The target is a HicB family antitoxin from a type II toxin-antitoxin system of Actinomycetota. Its site combines several strands, their neighbouring loops and one face of a helix, and the binder is a nanobody (VHH). All structures and binding effects described here are computed, and none is measured.

Target sequence: MKDYLVIYEQAEDGGWGAHSPDVEGVYALGRTREEVEARMVEALSAHLDHLRERGEPVPEPHTEAGRVAA

Starting nanobody: EVQLVESGGGVVQPGGSLRLSCAASGFTLSRRVNYWYRQAAGIERELIASITLVRYTEYVKSVKGRFTISRDNSENTMYLQMNSLRAEDTGLYYCATPDEDIVTRTTKLHWGQGTLVTVSS

Modelled complex:
Amino acid sequence: MKDYLVIYEQAEDGGWGAHSPDVEGVYALGRTREEVEARMVEALSAHLDHLRERGEPVPEPHTEAGRVAA
Amino acid sequence: EVQLVESGGGVVQPGGSLRLSCAASGFTLSRRVNYWYRQAAGIERELIASITLVRYTEYVKSVKGRFTISRDNSENTMYLQMNSLRAEDTGLYYCATPDEDIVTRTTKLHWGQGTLVTVSS
């Protein structure tokens, strides 16, 4: 089982977007953080399943996130 | 009515630049993922650039470093700045947007009518 890093970002109007640096073309949008988290799980699963069904290469997770106090 | 209208295409020499525009009406671009696609003769449409509501951008390798997608939220307009153009960049350029909050490669898109870019020596 592979874990993919997901980045969640809040827009100026309060809406949320999500993407993964390691999986191109997959996005989730939502009004709340909880909503976008659920949608991103669904989006990633659907996309990766699509790649497997077509025999296309499945991207490998290779990105980590960190924090640095400034 | 949802509408996407591309403009700014034209004829340019290799190494030249063009700026394409995509004006949206009937919806707000900044609340969706927005795309630029292109289509050369005899080939299926190819996704080349994307921008999200938070301006996260992605590009295919063939245009990365040469093309820049951007959005002006006050004008409800998306742009594609194309630099260092090559003959293989010739084609119809479309803007597109999904009508869903869960977006994958198979998500159905609304399309513009396209604007022609010709790069010829």

Residues are numbered sequentially along each chain, without an antibody numbering scheme. Each variant is made from the baseline, the best design so far, and compared with it. In the starting model, the binder's CDR2 lies across the target's strands around Y27, while CDR3 pairs with the backbone of target Y27 and L29 and follows the helix from R39 to H50.

L53A with I102F in the binder is expected to leave affinity for the target about the same. In CDR2, L53 rests against target A11, W16 and L29, whereas alanine only grazes A11 and L29. In CDR3, I102 lies against target R39, E42 and A43, whereas phenylalanine moves to target G30 and R31 and makes a backbone hydrogen bond to R39. The pose shifts: binder N73 gains a hydrogen bond to target E12, and CDR3 loses its backbone pairing with Y27 and L29. Gains and losses may cancel, and neither replacement is kept.

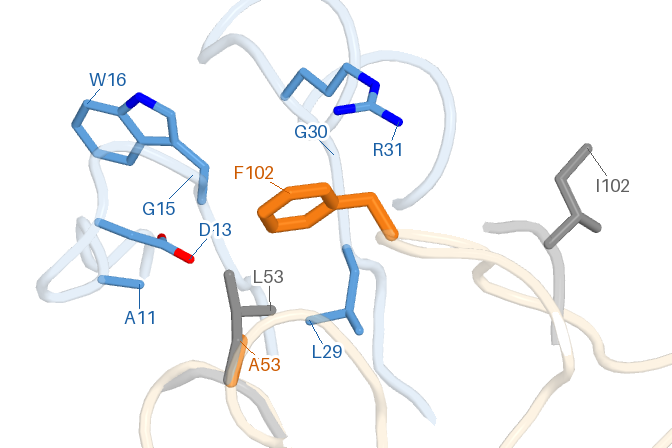
L53A and I102F near target A11, W16, L29, G30 and R31, with the old binder laid onto the new pose, old side chains in gray, new ones in orange and target residues in blue. The close-ups each come from a single predicted structure, whose polar contacts are dashed; the discussion ignores those that don't recur across predictions.

Entry — R105P, binder against the target: a large predicted improvement on the baseline. The CDR3 arginine touches target H47 and forms a salt bridge with target E56. Proline gives up the salt bridge but settles against both G25 and H47. Its compact ring may fit this spot better, and its restricted backbone may hold the loop in a suitable shape. R105P is carried forward.

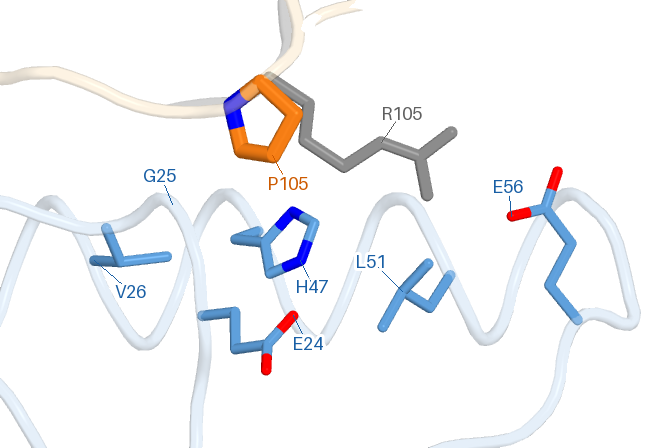
R105P with target G25, H47 and E56.

For the P105Y variant, the predicted strength of binding shrinks sharply. Proline sits against target G25 and H47, but with tyrosine the binder cannot be placed reliably, so there are no new contacts to interpret. A bulky ring and a freer backbone are plausible causes. The baseline keeps P105.

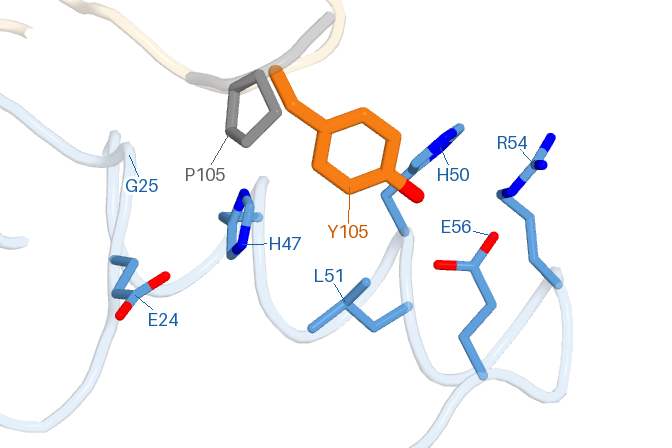
P105Y with target G25, H47, H50 and R54.

R32L in the binder is expected to lower affinity for the target. This CDR1 arginine only brushes target L29, and leucine makes fuller contact with it. However, binder V33 loses its own contact with L29, and binder E58 loses both its hydrogen bond to the target G25 backbone and its packing against Y27. The local gain seems to come at the expense of the wider fit, and R32 stays.

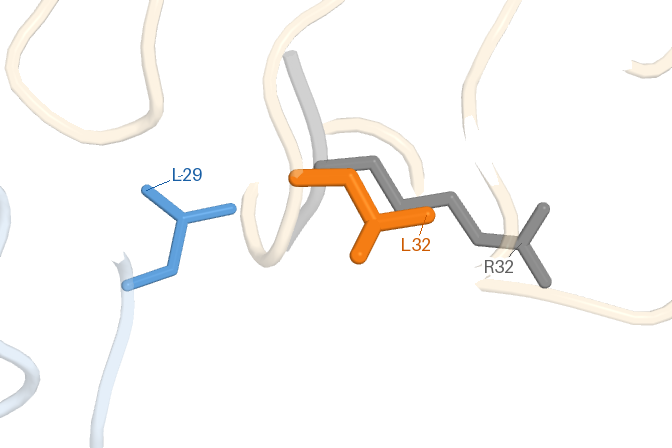
R32L beside target L29.

Entry — P105V, binder against the target: a large predicted regression from the baseline. Valine still touches target H47 and reaches H50, but loses G25. Since valine is also small and nonpolar, those properties alone appear insufficient, which points to the shape or backbone constraint of proline. The replacement is dropped.

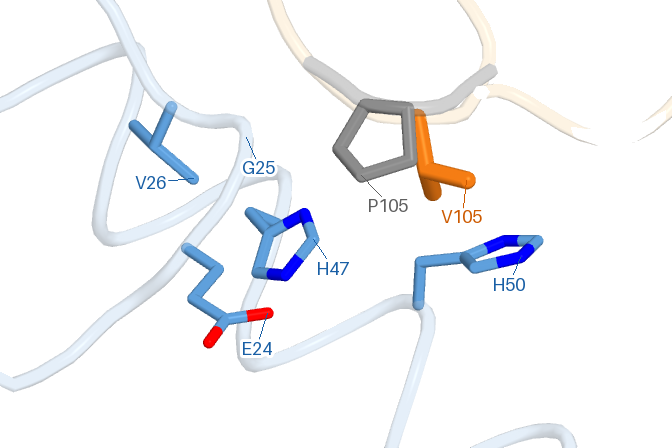
P105V with target G25, H47 and H50.

For the V103M variant, the modelled strength of binding falls steeply. V103 in CDR3 lies against target Y27 and shares a backbone hydrogen bond with it, while the methionine variant yields no dependable placement. Branched valine favors an extended backbone, so a longer, more flexible side chain may unsettle the strand pairing. V103 is retained.

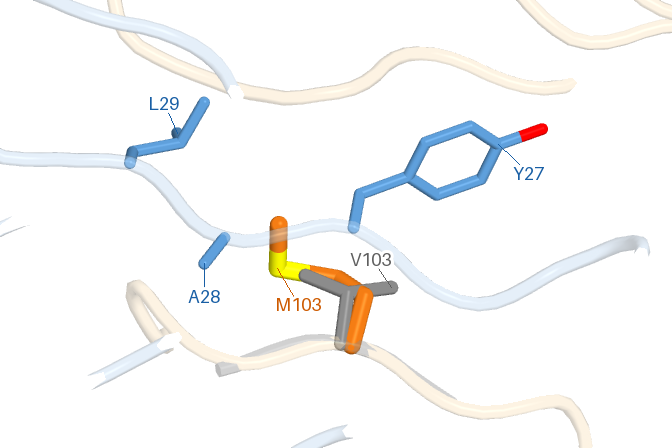
V103M with target Y27, A28 and L29.

T106K in the binder is expected to weaken binding to the target. Both side chains at this CDR3 position touch target H50, and farther away binder E58 loses its packing against target Y27. The local contacts do not explain the decline. The baseline keeps threonine.

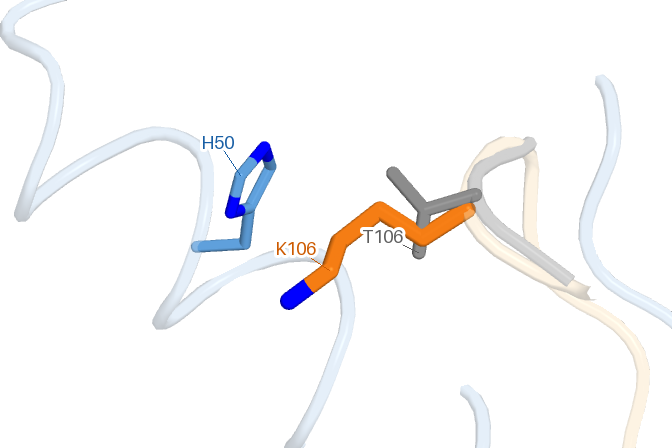
T106K beside target H50.

Entry — D101E, binder against the target: essentially no predicted change from the baseline. Like aspartate, glutamate at this CDR3 position pairs with the backbone of target L29, touches L29 and R39, and forms a salt bridge with R39. Binder L53 also picks up target G15. The site seems to accept either length of acidic side chain, and with no clear gain D101 stays.

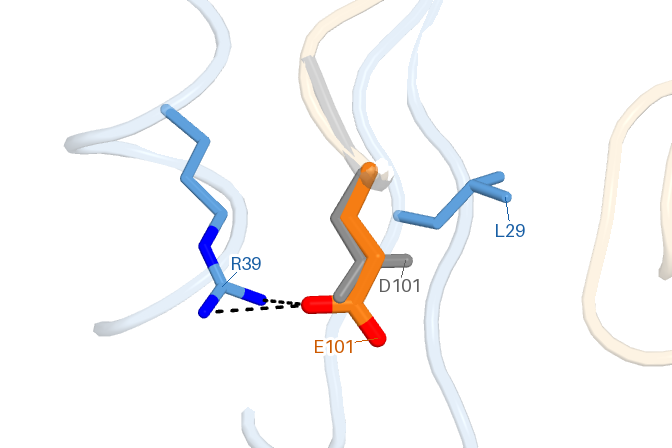
D101E with target L29 and R39.

For the L53F variant, the computed strength of binding shrinks. Phenylalanine keeps leucine's contacts with target A11, W16 and L29 and adds G15 and G17. Meanwhile binder V33 parts from target L29, and binder E58 from target E24. The larger ring may displace other parts of the interface, so touching more of the target need not help. It is not kept.

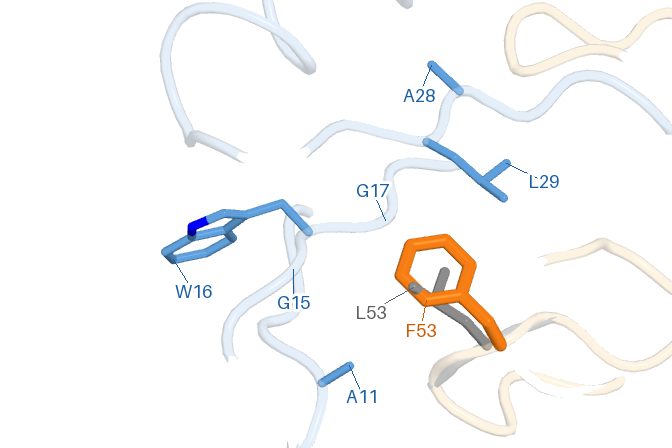
L53F with target A11, G15, W16, G17 and L29.

T52Y in the binder is expected to leave affinity roughly intact. This CDR2 threonine touches only target Y27, while tyrosine spreads across G17, H19, Y27 and L29 and hydrogen-bonds to H19. Binder L53 gains target E9 and G17, but it and binder V33 both lose L29, and binder S50 loses its hydrogen bond to Y27. This looks like an even exchange, and the baseline is unchanged.

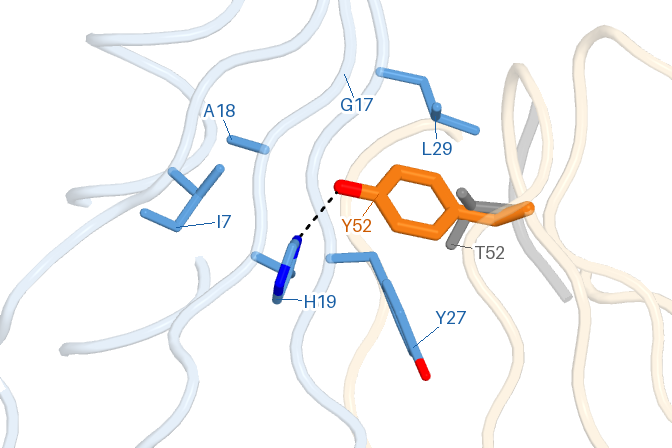
T52Y with target G17, H19, Y27 and L29.

Entry — T28L with I102V, binder against the target: a predicted improvement on the baseline. Position 28 in CDR1 has no persistent contact with the target before or after. At position 102, valine is a carbon smaller than isoleucine and meets the same target residues, R39, E42 and A43. The contacts offer no explanation for the gain, and neither replacement can be credited alone. Both are carried forward.

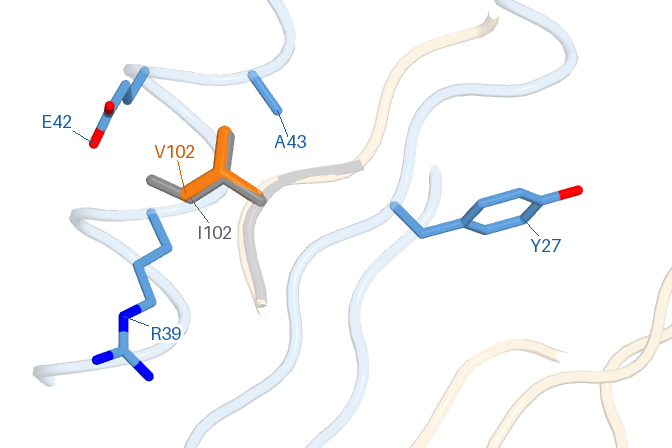
I102V with target R39, E42 and A43.

For the variant with V54T and V103L, the predicted strength of binding drops greatly. In the baseline, V54 in CDR2 covers target E9, Q10 and A11, and V103 pairs with target Y27. The variant's pose is too uncertain to read. The result resembles that of V103M and would fit a need for valine at 103, but the added hydroxyl at 54 may also contribute. Both valines stay.

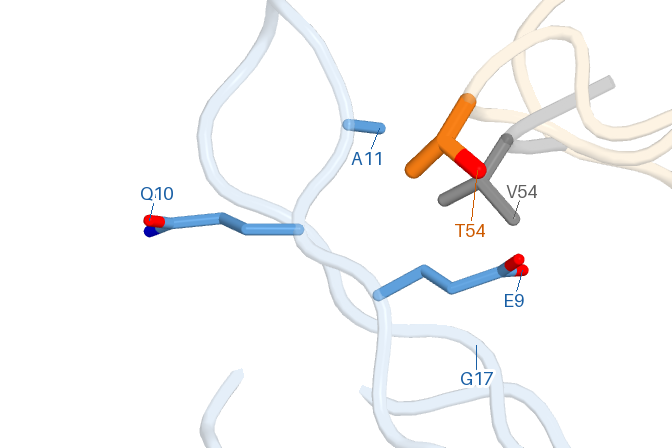
V54T with target E9, Q10, A11 and G17.

D101W with T104N in the binder is expected to lower affinity severely. Tryptophan preserves the backbone bond to target L29 and adds contact with G30, but cannot form the salt bridge to R39. Farther along CDR3, threonine touches target A43 and H47, while asparagine retains only H47. Binder V102 also loses target E42. Either the missing charge or the looser fit along the helix could be responsible, and the pair is discarded.

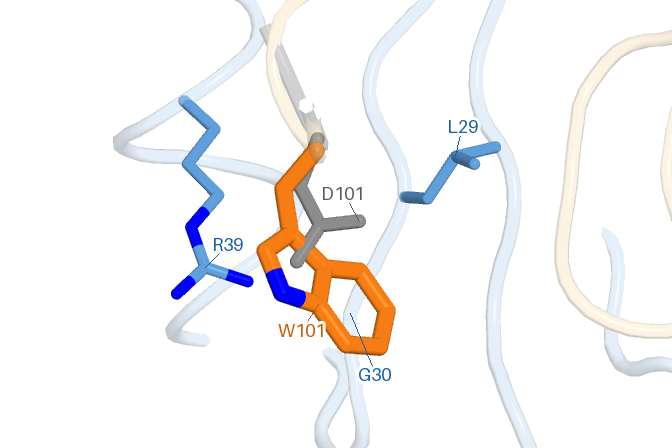
D101W with target L29, G30 and R39.

Entry — V102E, binder against the target: a large computed regression from the baseline. Glutamate remains against target R39 and E42 but loses A43, and it forms no salt bridge with R39. A likely cost is placing a negative charge beside E42, on a patch that accommodates a nonpolar side chain. V102 remains.

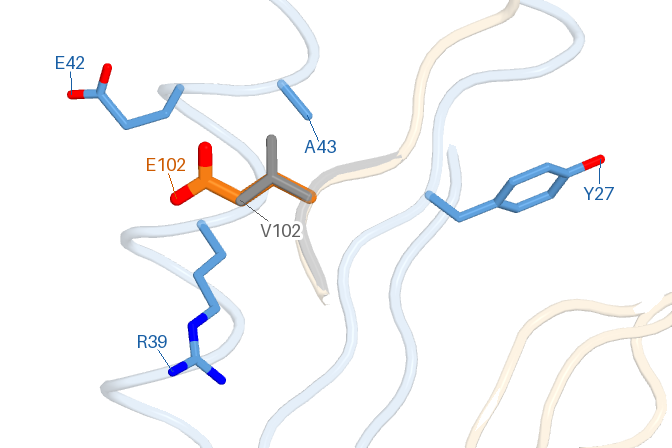
V102E with target R39, E42 and A43.

For the P105N variant, the expected strength of binding shrinks greatly. Asparagine touches target H47 and adds hydrogen bonds to it, including one involving the backbone, yet the contact with G25 disappears. Arginine and valine also lack that contact. Added polar bonds apparently cannot make up for the fit and rigidity of proline, which stays.

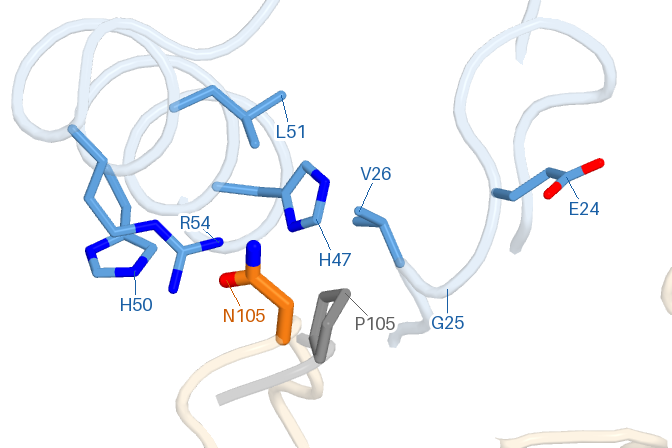
P105N with target G25, H47 and H50.

V54Y with D101S in the binder is expected to reduce affinity for the target. Tyrosine keeps target E9 and Q10 but loses A11. Serine keeps the backbone bond to target L29 and still touches R39, without the salt bridge. Binder T52 gains a hydrogen bond to target E9, but binder V33 and Y56 lose target L29 and Y27 respectively, and binder E58 no longer bonds to the G25 backbone. Losing the acid at 101 again accompanies a decline, though again alongside another replacement. Neither is adopted.

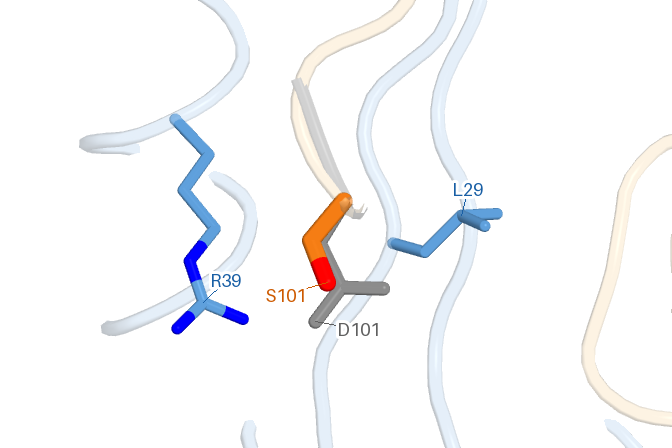
D101S with target L29 and R39.

Entry — L53N, binder against the target: a predicted improvement on the baseline. Leucine rests against target A11, G15, W16 and L29. Asparagine keeps L29 and trades the other packing for a hydrogen bond to the W16 backbone. Binder V54 also gains target G17, and framework residue N73 gains a hydrogen bond to target E12. An available backbone group may make this spot better suited to a modest polar side chain than to leucine or phenylalanine. L53N joins the baseline.

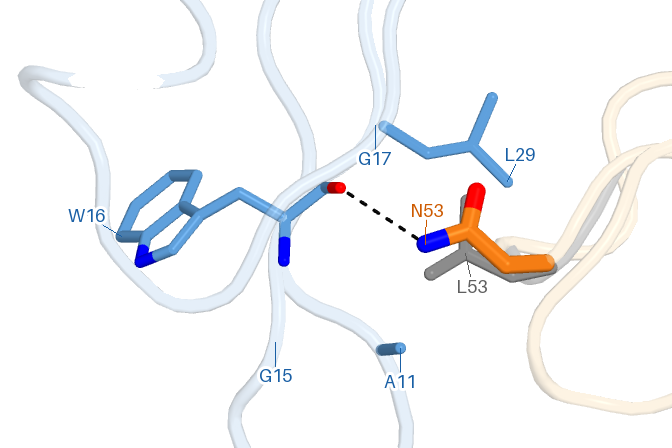
L53N with target A11, G15, W16 and L29.

For the Y56W variant, the predicted strength of binding persists at about the same level. Either aromatic ring at this CDR2 position lies against target H19 and Y27, and binder V54 loses its contact with target Q10. The larger ring seems to be tolerated without adding anything, so Y56 stays.

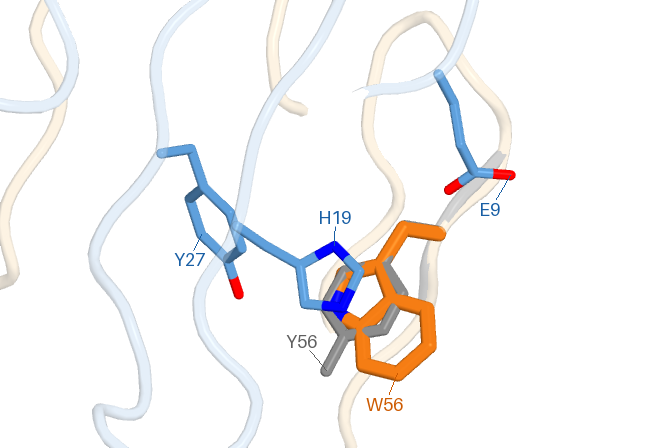
Y56W with target E9, H19 and Y27.

The best design in the series carries T28L, L53N, I102V and R105P. It is predicted to bind far better than the starting nanobody, and its interface is modelled with confidence.

Final nanobody: EVQLVESGGGVVQPGGSLRLSCAASGFLLSRRVNYWYRQAAGIERELIASITNVRYTEYVKSVKGRFTISRDNSENTMYLQMNSLRAEDTGLYYCATPDEDVVTPTTKLHWGQGTLVTVSS

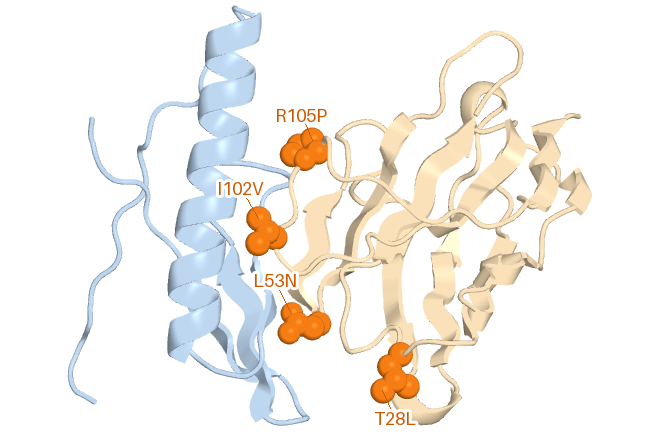
The whole final complex, with the target in pale blue, the binder in pale orange and the side chains that differ from the start as orange spheres.

Against this target, the predictions favor a CDR3 that pairs with the backbone of target Y27 and L29 and presents compact side chains to the helix. The clearest preference is proline at binder position 105, against target G25 and H47. Valine is favored at 103, and threonine over lysine at 106. Position 101 accepts either aspartate or glutamate opposite target R39. A small nonpolar residue appears to suit 102, and threonine 104, although the evidence for V102 over isoleucine, for T104 and for needing an acid at 101 comes from paired replacements.

In CDR2, the models favor asparagine at 53 for its bond to the target W16 backbone, and accept either tyrosine or tryptophan at 56. Binder V33, S50, T52 and E58 complete the surroundings of target Y27, while binder R31, R55 and N73 engage the acidic target residues D13 and E12. The predictions argue against replacing P105, lengthening the side chain at 103, putting a negative charge at 102, and adding nonpolar contact at 32 or 53 that costs contacts elsewhere.